User: The target is a transthyretin/hydroxyisourate hydrolase domain-containing protein, and the binder is an antibody Fv with heavy (HC) and light (LC) chains, each numbered sequentially.

Target: MKLVVSVMDGTNGQPADGLSVRLEQFGLDGWRRIWKGITGEDGRSGCAVSPGEIDGFSRLTLETDRYFATLGLRPFYSHITVELSGGEPHDRQELSVVLTPHGYVVCGAG

Starting design: VH: QVQLVQSGAEVKKPGSSVKVSCKASGGSLKKYTVSWVRQAPGQGLEWMGGILVRLGDTNYAQKFQGRVTITADESSAYMELSSLRSEDTAVYYCATEVFKRRRVDSYYWGQGTLVTVSS VL: DIQMTQSPSTLSASVGDRVTITCRASQNVENLVAWYQQKPGKAPNLLIYKASLLVTGVPSRFSGSGSGTEFTLTISSLQPDDLATYYCQQRSSRPTFGQGTKVEVK

Backbone model:
């Protein structure tokens, strides 16, 4: 299965380039990071995950404070965390995000 | 079915180290977290630390920081505890969990390894 | 580390009784609490995770509830086979166990 994050910077209408993302899985030792990535010039980052890695409880975190800091901006929120609803193995999942320093919209797409 | 088989009981002197092994039979540990939990005689359960085998990422309980080292390969995990004291006498367990369909599908605990620390 | 405090330490109850064990966390752990049963001489068995989700194969007389800092394990009708020590565990951060509750059947 492929998980894709697509991020738009709502202040200028451009893809959010250089945004760090991480995927964590809940388990025996709490939350453990199973993947990390950075969005590219198209505002996208993705990973291939096996069904066994996402069949339980997982969450995706976007490190938006670090992103806005590189632009000299002070965001109202520090990061965005979305707990994923697992369960469709081998399907492509996409998370679409529009963000500004003071707000964001997160939508699933599929 | 994965089965976790631990190394045998050990008797150690204070100040020495012990390394307990935990071997997966019938499968790989590669995609799993392996935790180490101990239980002193008549006492409760105590989480020592764990490792995400694929990445080699470890996390340790604050109490054991500096004395415990957890390592692993695809089929086995290892816990080494140094500077042993009599208070470290306990049964040591390794454990892992498997999730399917947003539920714990199965969990596996080793049989336990008694480590006795005496002079 | 987050401390987990169980009560009571020991309890005795008759077959058929409703048994409740409580666990308090020193700080908010959301719903990230597990419950274990351990019989003498055996490794622990996972009963419940994420406060209320029952592990497959665990009898339906076991249930869990709570969020934040207060959690309960309930056995709706105690059976002789439920003689064991029960532990809560938080998994919000580095896992920590409660000190345990020994359940004795009269």
């Amino acid at each position: 299965m492929k998980l894709v994050v697509s991020v738009m910077d709502g202040t200028n209408g451009q893809p959010a380039d250089g945004l760090s993302v991480r995927l964590e899985q809940f388990g025996l030792d709490g939350w453990r990071r199973i993947w990390k990535g950075i969005t590219g010039e198209d505002g996208r980052s993705g990973c291939a995950v096996s069904p066994g890695e996402i069949d339980g409880f997982s969450r995706l975190t976007l490190e938006t404070d670090r992103y806005f800091a590189t632009l000299g901006l002070r965001p109202f929120y520090s990061h965005i965390t979305v707990e994923l609803s697992g369960g469709e193995p081998h399907d492509r999942q996409e998370l679409s995000v529009v963000l500004t320093p003071h707000g964001y919209v997160v939508c699933g797409a599929g | 079915q994965v089965q976790l088989v631990q190394s045998g009981a050990e008797v150690k002197k204070p100040g020495s180290s012990v390394k307990v092994s935990c071997k997966a039979s019938g499968g790989s540990l590669k995609k799993y977290t392996v935790s180490w939990v101990r239980q002193a005689p008549g006492q409760g359960l105590e989480w020592m630390g764990g490792i995400l085998v694929r990445l080699g990422d470890t996390n340790y309980a604050q109490k054991f920081q500096g004395r415990v080292t957890i390592t692993a390969d695809e089929s086995s995990a290892y816990m080494e505890l140094s500077s042993l004291r009599s208070e470290d006498t306990a049964v040591y367990y390794c454990a892992t969990e498997v999730f399917k369909r947003r539920r714990v599908d199965s969990y596996y605990w080793g049989q336990g390894t008694l480590v006795t620390v005496s002079s | 580390d987050i401390q987990m405090t169980q009560s009571p330490s020991t309890l005795s109850a008759s077959v058929g009784d409703r048994v409740t064990i409580t666990c308090r966390a020193s700080q908010n752990v959301e719903n990230l609490v597990a419950w274990y049963q351990q019989k003498p001489g055996k490794a622990p068995n996972l009963l419940i995770y994420k406060a209320s989700l029952l592990v497959t194969g665990v009898p339906s007389r076991f249930s869990g509830s709570g969020s934040g800092t207060e959690f309960t394990l309930t056995i709706s009708s105690l059976q002789p086979d439920d003689l064991a020590t029960y532990y809560c565990q938080q998994r919000s951060s580095r896992p920590t166990f409660g000190q345990g509750t020994k359940v004795e059947v009269k």

How does it sit?

Model: It grips the target's 26–29 turn and neighboring 53–57 stretch. HC S35 and W47 hydrogen-bond to target D29, HC F99 lies against target G27, G56 and F57, and three LC side chains meet target F26. All structures and outcomes here are model predictions, untested by experiment.

User: Take this as the reference. LC L32 rests on target F26, and LC P95 on target D29. True or false: an L32R/P95A mutant binds about equally?

Model: False; predicted binding is far worse, with no reliable pose. Both replacements may disturb nonpolar packing.

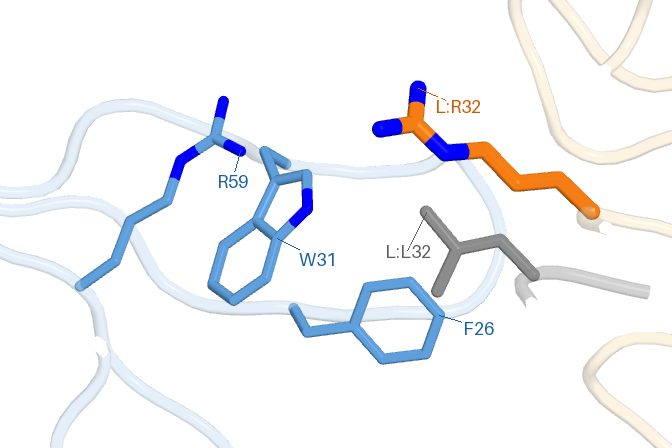
LC L32R near target F26 and W31, with old side chains gray, new ones orange and target residues blue. In every panel, a dashed line is a polar contact in that particular model; the discussion ignores those that don't recur across predictions.

User: Assume HC I51L, HC R54K and LC L32I. I51 grazes target D29 and R32, R54 bonds to target E53 and the I34 backbone, and L32 meets target F26. Does predicted binding drop?

Model: Yes, sharply. I32 keeps its contact, but K54 forms neither bond, perhaps lacking arginine's reach. LC R91 also leaves target G27.

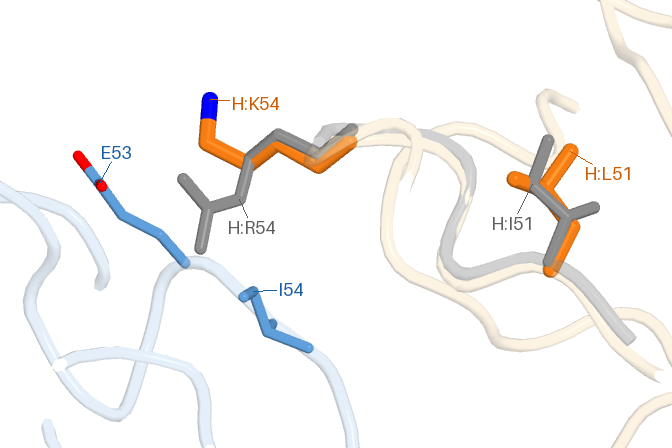
HC R54K and I51L near target E53 and I54, with the old binder overlaid on the new pose.

User: HC K31 brushes target S50, HC T33 contacts target D29, and LC L32 target F26. Do K31R, T33N and L32I sacrifice strength?

Model: Yes, much predicted strength goes. With no dependable pose, the cause is unclear.

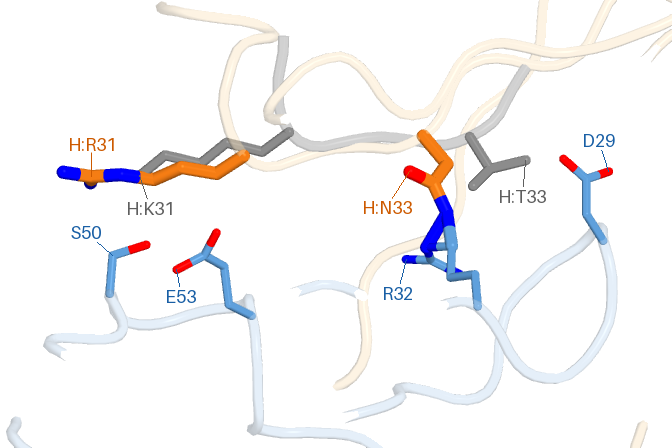
HC T33N and K31R near target D29, R32, S50 and E53.

User: LC R91 lies along target F26–L28, bonding to G27's backbone, while LC L32 shares F26. Do R91K and L32R make association less stable?

Model: Yes, far less in the model, and the pose is uncertain. Lysine keeps the charge but lacks arginine's flat end, which may matter for packing.

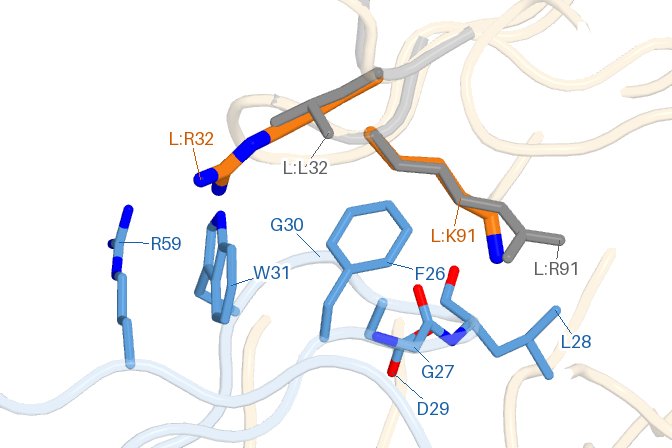
LC R91K and L32R overlaid on the earlier pose, near target F26–W31.

User: Rate HC R54L with LC R91N, replacing the arginines at target E53 and F26–L28.

Model: Most likely very harmful; no convincing pose emerges. Leucine cannot form a salt bridge, and asparagine may be too short to span the turn.

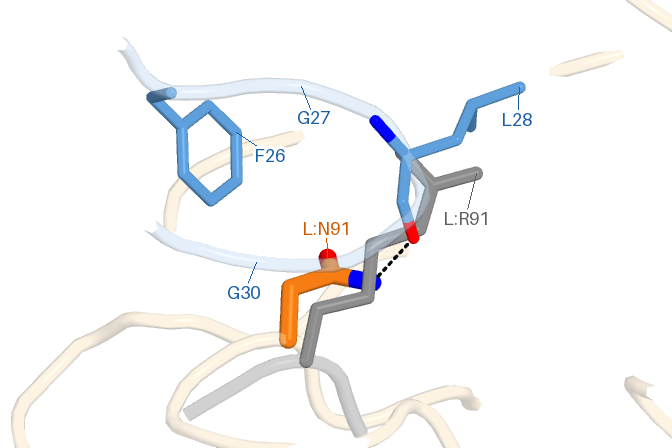
LC R91N near target F26, G27 and L28.

User: HC G50 and I51 skim target D29 and R32; LC Y49 skims target F57. Would a G50L/I51R/Y49R mutant bind about equally?

Model: No, far worse by prediction, without a settled pose. Added bulk or charge could crowd the site.

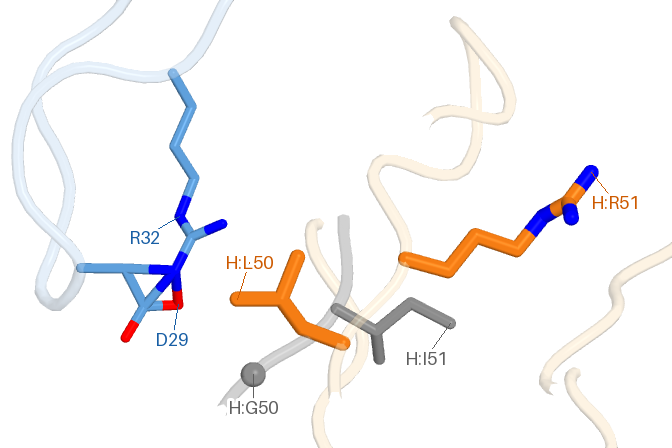
HC G50L and I51R near target D29 and R32.

User: Suppose HC G50N and I51V at those same marginal contacts, plus LC L32A at target F26. Is a drop expected?

Model: Yes, a large one, again with no trustworthy pose. Position 50 may lack room for a side chain, though alanine could also leave F26 poorly covered.

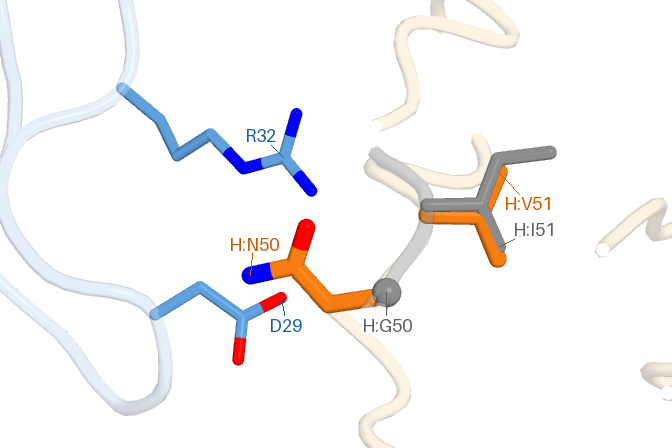
HC G50N and I51V overlaid on the earlier pose, near target D29 and R32.

User: Do HC R54G and LC L32Q, at the contacts with target E53 and F26, cost strength?

Model: Yes, predicted strength falls. Q32 still meets F26, but G54 makes no lasting contact and LC R91 lets go of target G27. The missing salt bridge plausibly contributes.

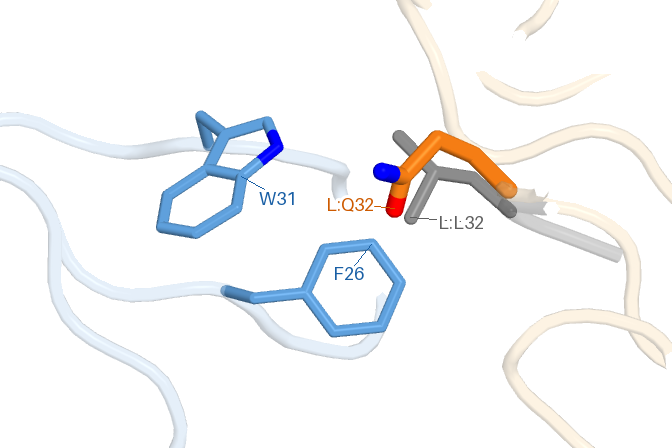
LC L32Q near target F26 and W31.

User: HC L52 grazes target R32–I34, LC K50 contacts target F26 and F57 and pairs with E83, and LC R91 lines target F26–L28. Do L52A, K50Y and R91I destabilize association?

Model: Yes, greatly in the prediction, leaving no credible pose. Losing two long, charged side chains may be responsible.

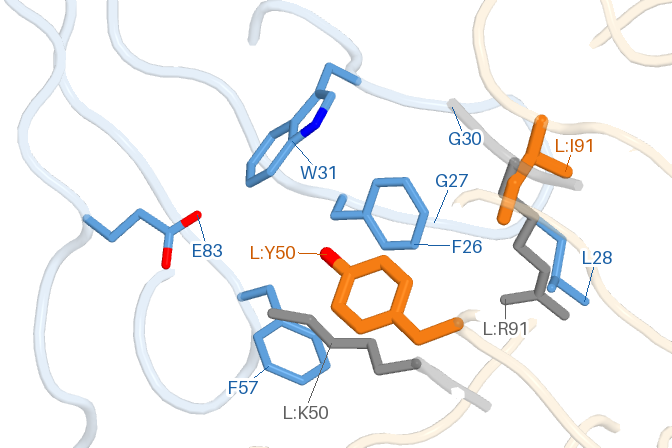
LC R91I and K50Y near target F26–L28, F57 and E83.

User: Rate HC R54K, HC R101V and LC S93F. R54 bonds to target E53 and I34, R101 joins target D55 backbone to backbone, and S93 brushes target D29.

Model: Harmful, most likely. K54 keeps only the salt bridge, F93 finds no steady partner, and both V101 and HC R102 lose their D55 backbone bonds. Branched valine might shift that loop.

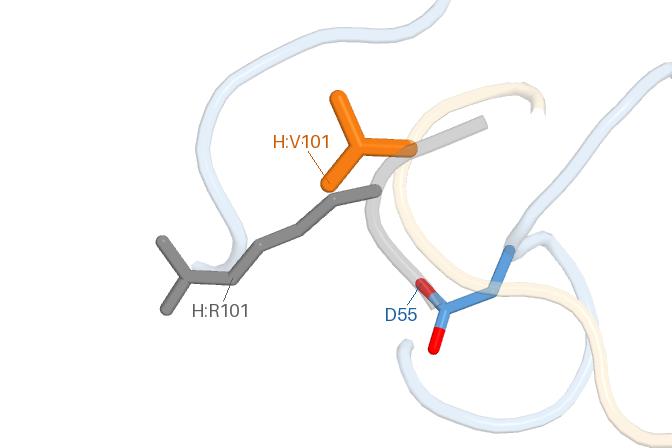
HC R101V near target D55.

User: HC Y32 has no steady contact, and HC F99 covers target G27, G56 and F57. True or false: a Y32L/F99W mutant binds about equally?

Model: False; it is predicted to bind better and becomes the reference. L32 rests on target D55, while W99 adds target F26 and D55, bonding to the latter through its own backbone. The larger ring probably suits a surface left open by glycines, though the replacements aren't separated. The gain comes despite LC K50 losing its target E83 bridge and LC R91 leaving target G27.

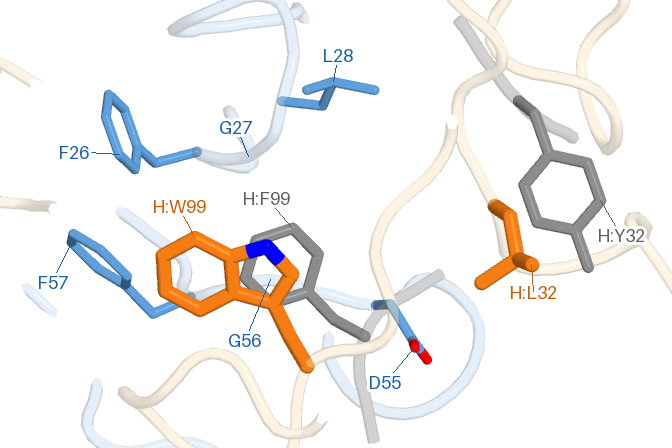
HC F99W and Y32L near target F26–L28 and D55–F57.

User: Assume HC E97Q and R102Y. E97 touches target L28; R102 now lies on target F57, pairs with E83 and bonds to L84's backbone. Does predicted binding drop?

Model: Yes. Q97 keeps L28, and Y102 meets target F57 and S85 but loses both polar links. HC W99 also leaves target G27. Salt bridges gained from HC R101 to target E88 and LC K50 to target E83 apparently don't compensate.

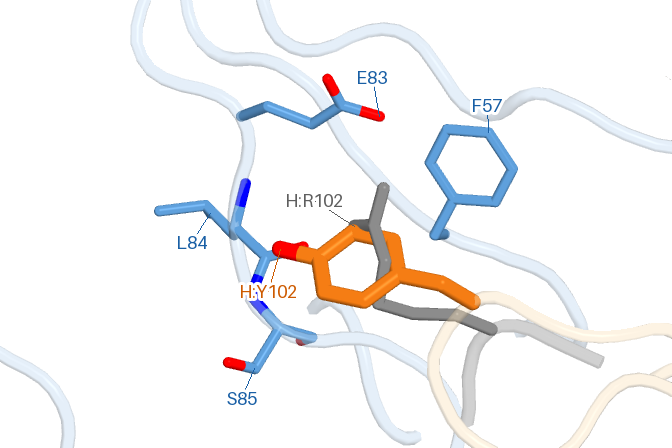
HC R102Y near target F57 and E83–S85.

User: HC L32 meets target D55, HC L55 meets target I34 and I54, and HC D57 holds target R32 by a backbone bond and salt bridge. Do L32V, L55I and D57F sacrifice strength?

Model: No, predicted strength is about level, and the reference stays. V32 keeps its contact, I55 adds target V49, and F57 retains the backbone bond while reaching target I34. Extra packing may offset the lost bridge.

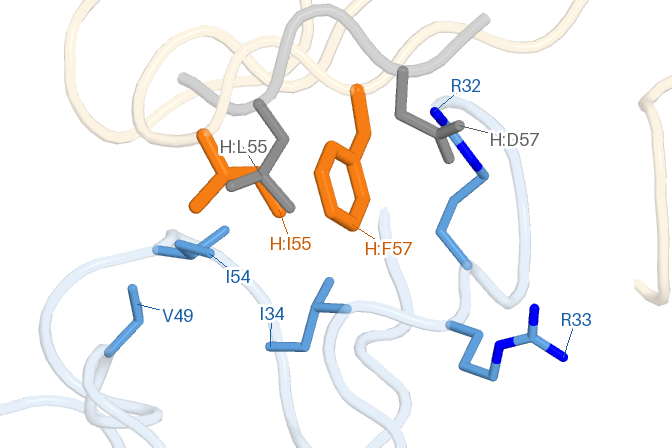
HC L55I and D57F near target R32, I34, V49 and I54.

User: HC S35 touches target L28 and bonds to D29; HC D57 holds target R32. Do S35R and D57P make association less stable?

Model: Yes, much less in the model, with no reliable pose. Arginine probably overfills the space around D29, and proline has no backbone NH to donate.

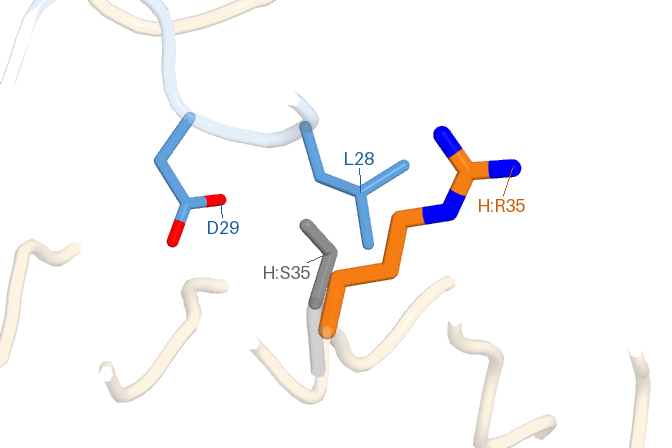
HC S35R near target L28 and D29.

User: Rate HC D57N, N59M and R101G. D57 holds target R32, N59 grazes it, and R101 now only skims target G56, F57 and S85.

Model: Beneficial, most likely; this becomes the reference. N57 keeps the backbone bond, packs against R32 and bonds to target R33's backbone. M59 contacts target D29 and R32, while G101 stays peripheral. HC K31 and L55 gain target I54 and V49, respectively. Closer fit seems to outweigh the salt bridge, though no single replacement can be credited.

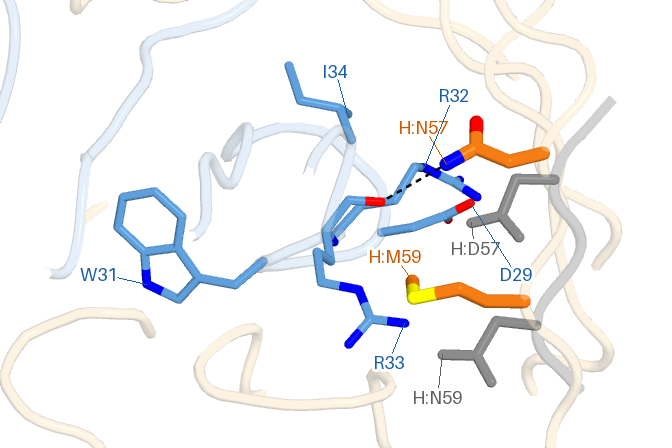
HC D57N and N59M near target D29 and R32–I34.

User: HC G56 and R103 have no steady contacts, and LC S92 brushes target W31. Would a G56D/R103K/S92K mutant bind about equally?

Model: No, it is predicted to bind better and becomes the reference. The replacements add no contacts themselves, so the cause is uncertain. Elsewhere, HC L55 gains packing with target I54, and HC N57 a hydrogen bond to target R32.

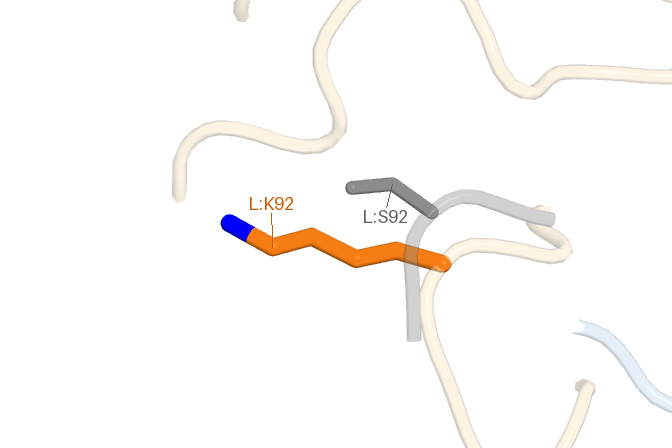
LC S92K, with no target residue close enough to draw.

User: Suppose HC L55V and LC L32M. L55 spans target I34, V49 and I54, and L32 rests on target F26. Is a drop expected?

Model: Yes. M32 adds target W31, but V55 keeps only V49, and HC K31, L52 and N57 lose packing contacts. Valine is probably too short for this hydrophobic patch.

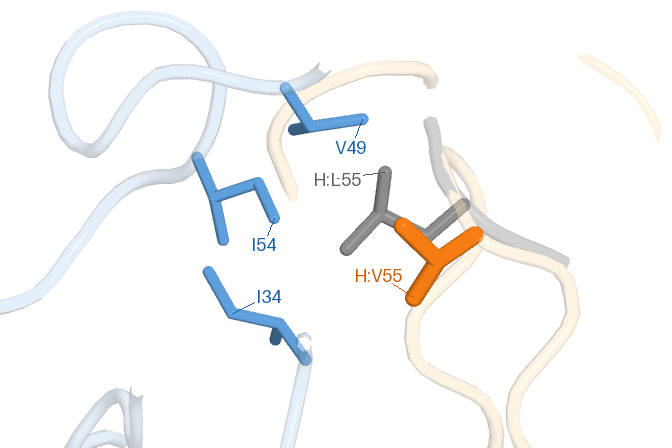
HC L55V near target I34, V49 and I54.

User: Which design is best overall, and what does this target want?

Model: The best carries HC Y32L, G56D, D57N, N59M, F99W, R101G and R103K, plus LC S92K. Its modelled interface is confident, and it is predicted to bind far better than the start.

Final design: VH: QVQLVQSGAEVKKPGSSVKVSCKASGGSLKKLTVSWVRQAPGQGLEWMGGILVRLDNTMYAQKFQGRVTITADESSAYMELSSLRSEDTAVYYCATEVWKGRKVDSYYWGQGTLVTVSS VL: DIQMTQSPSTLSASVGDRVTITCRASQNVENLVAWYQQKPGKAPNLLIYKASLLVTGVPSRFSGSGSGTEFTLTISSLQPDDLATYYCQQRKSRPTFGQGTKVEVK

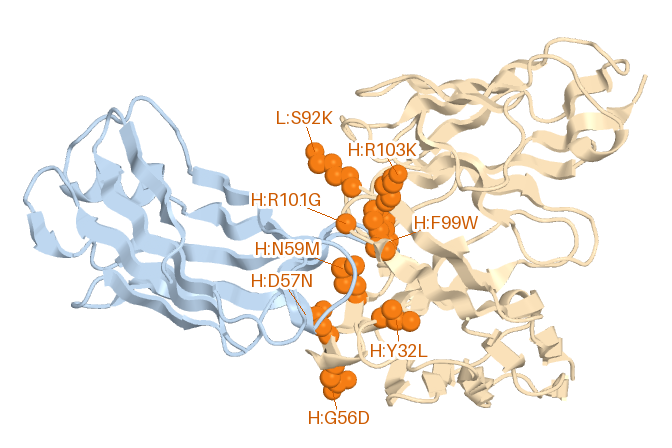
The final complex, target pale blue and binder pale orange, with changed side chains as orange spheres.

The predictions favor a broad aromatic at HC 99 across target F26, G27 and D55–F57, with leucine at HC 32 alongside. Target I34, V49 and I54 suit leucine or isoleucine at HC 55. Target D29 sits among HC T33, S35 and W47, the last two supplying hydrogen bonds. Target R32 suits backbone bonding from HC N57 and packing from HC M59, without needing a counter-charge. Arginines at HC 54 and 102 serve target E53 and E83, while LC L32 and R91 cover target F26.

They disfavor bulk at HC 35 or 50, proline at HC 57, a shorter HC 55, and replacing HC R54, HC R102, LC L32 or LC R91. Every mutant combines replacements, so these preferences for individual positions remain inferences.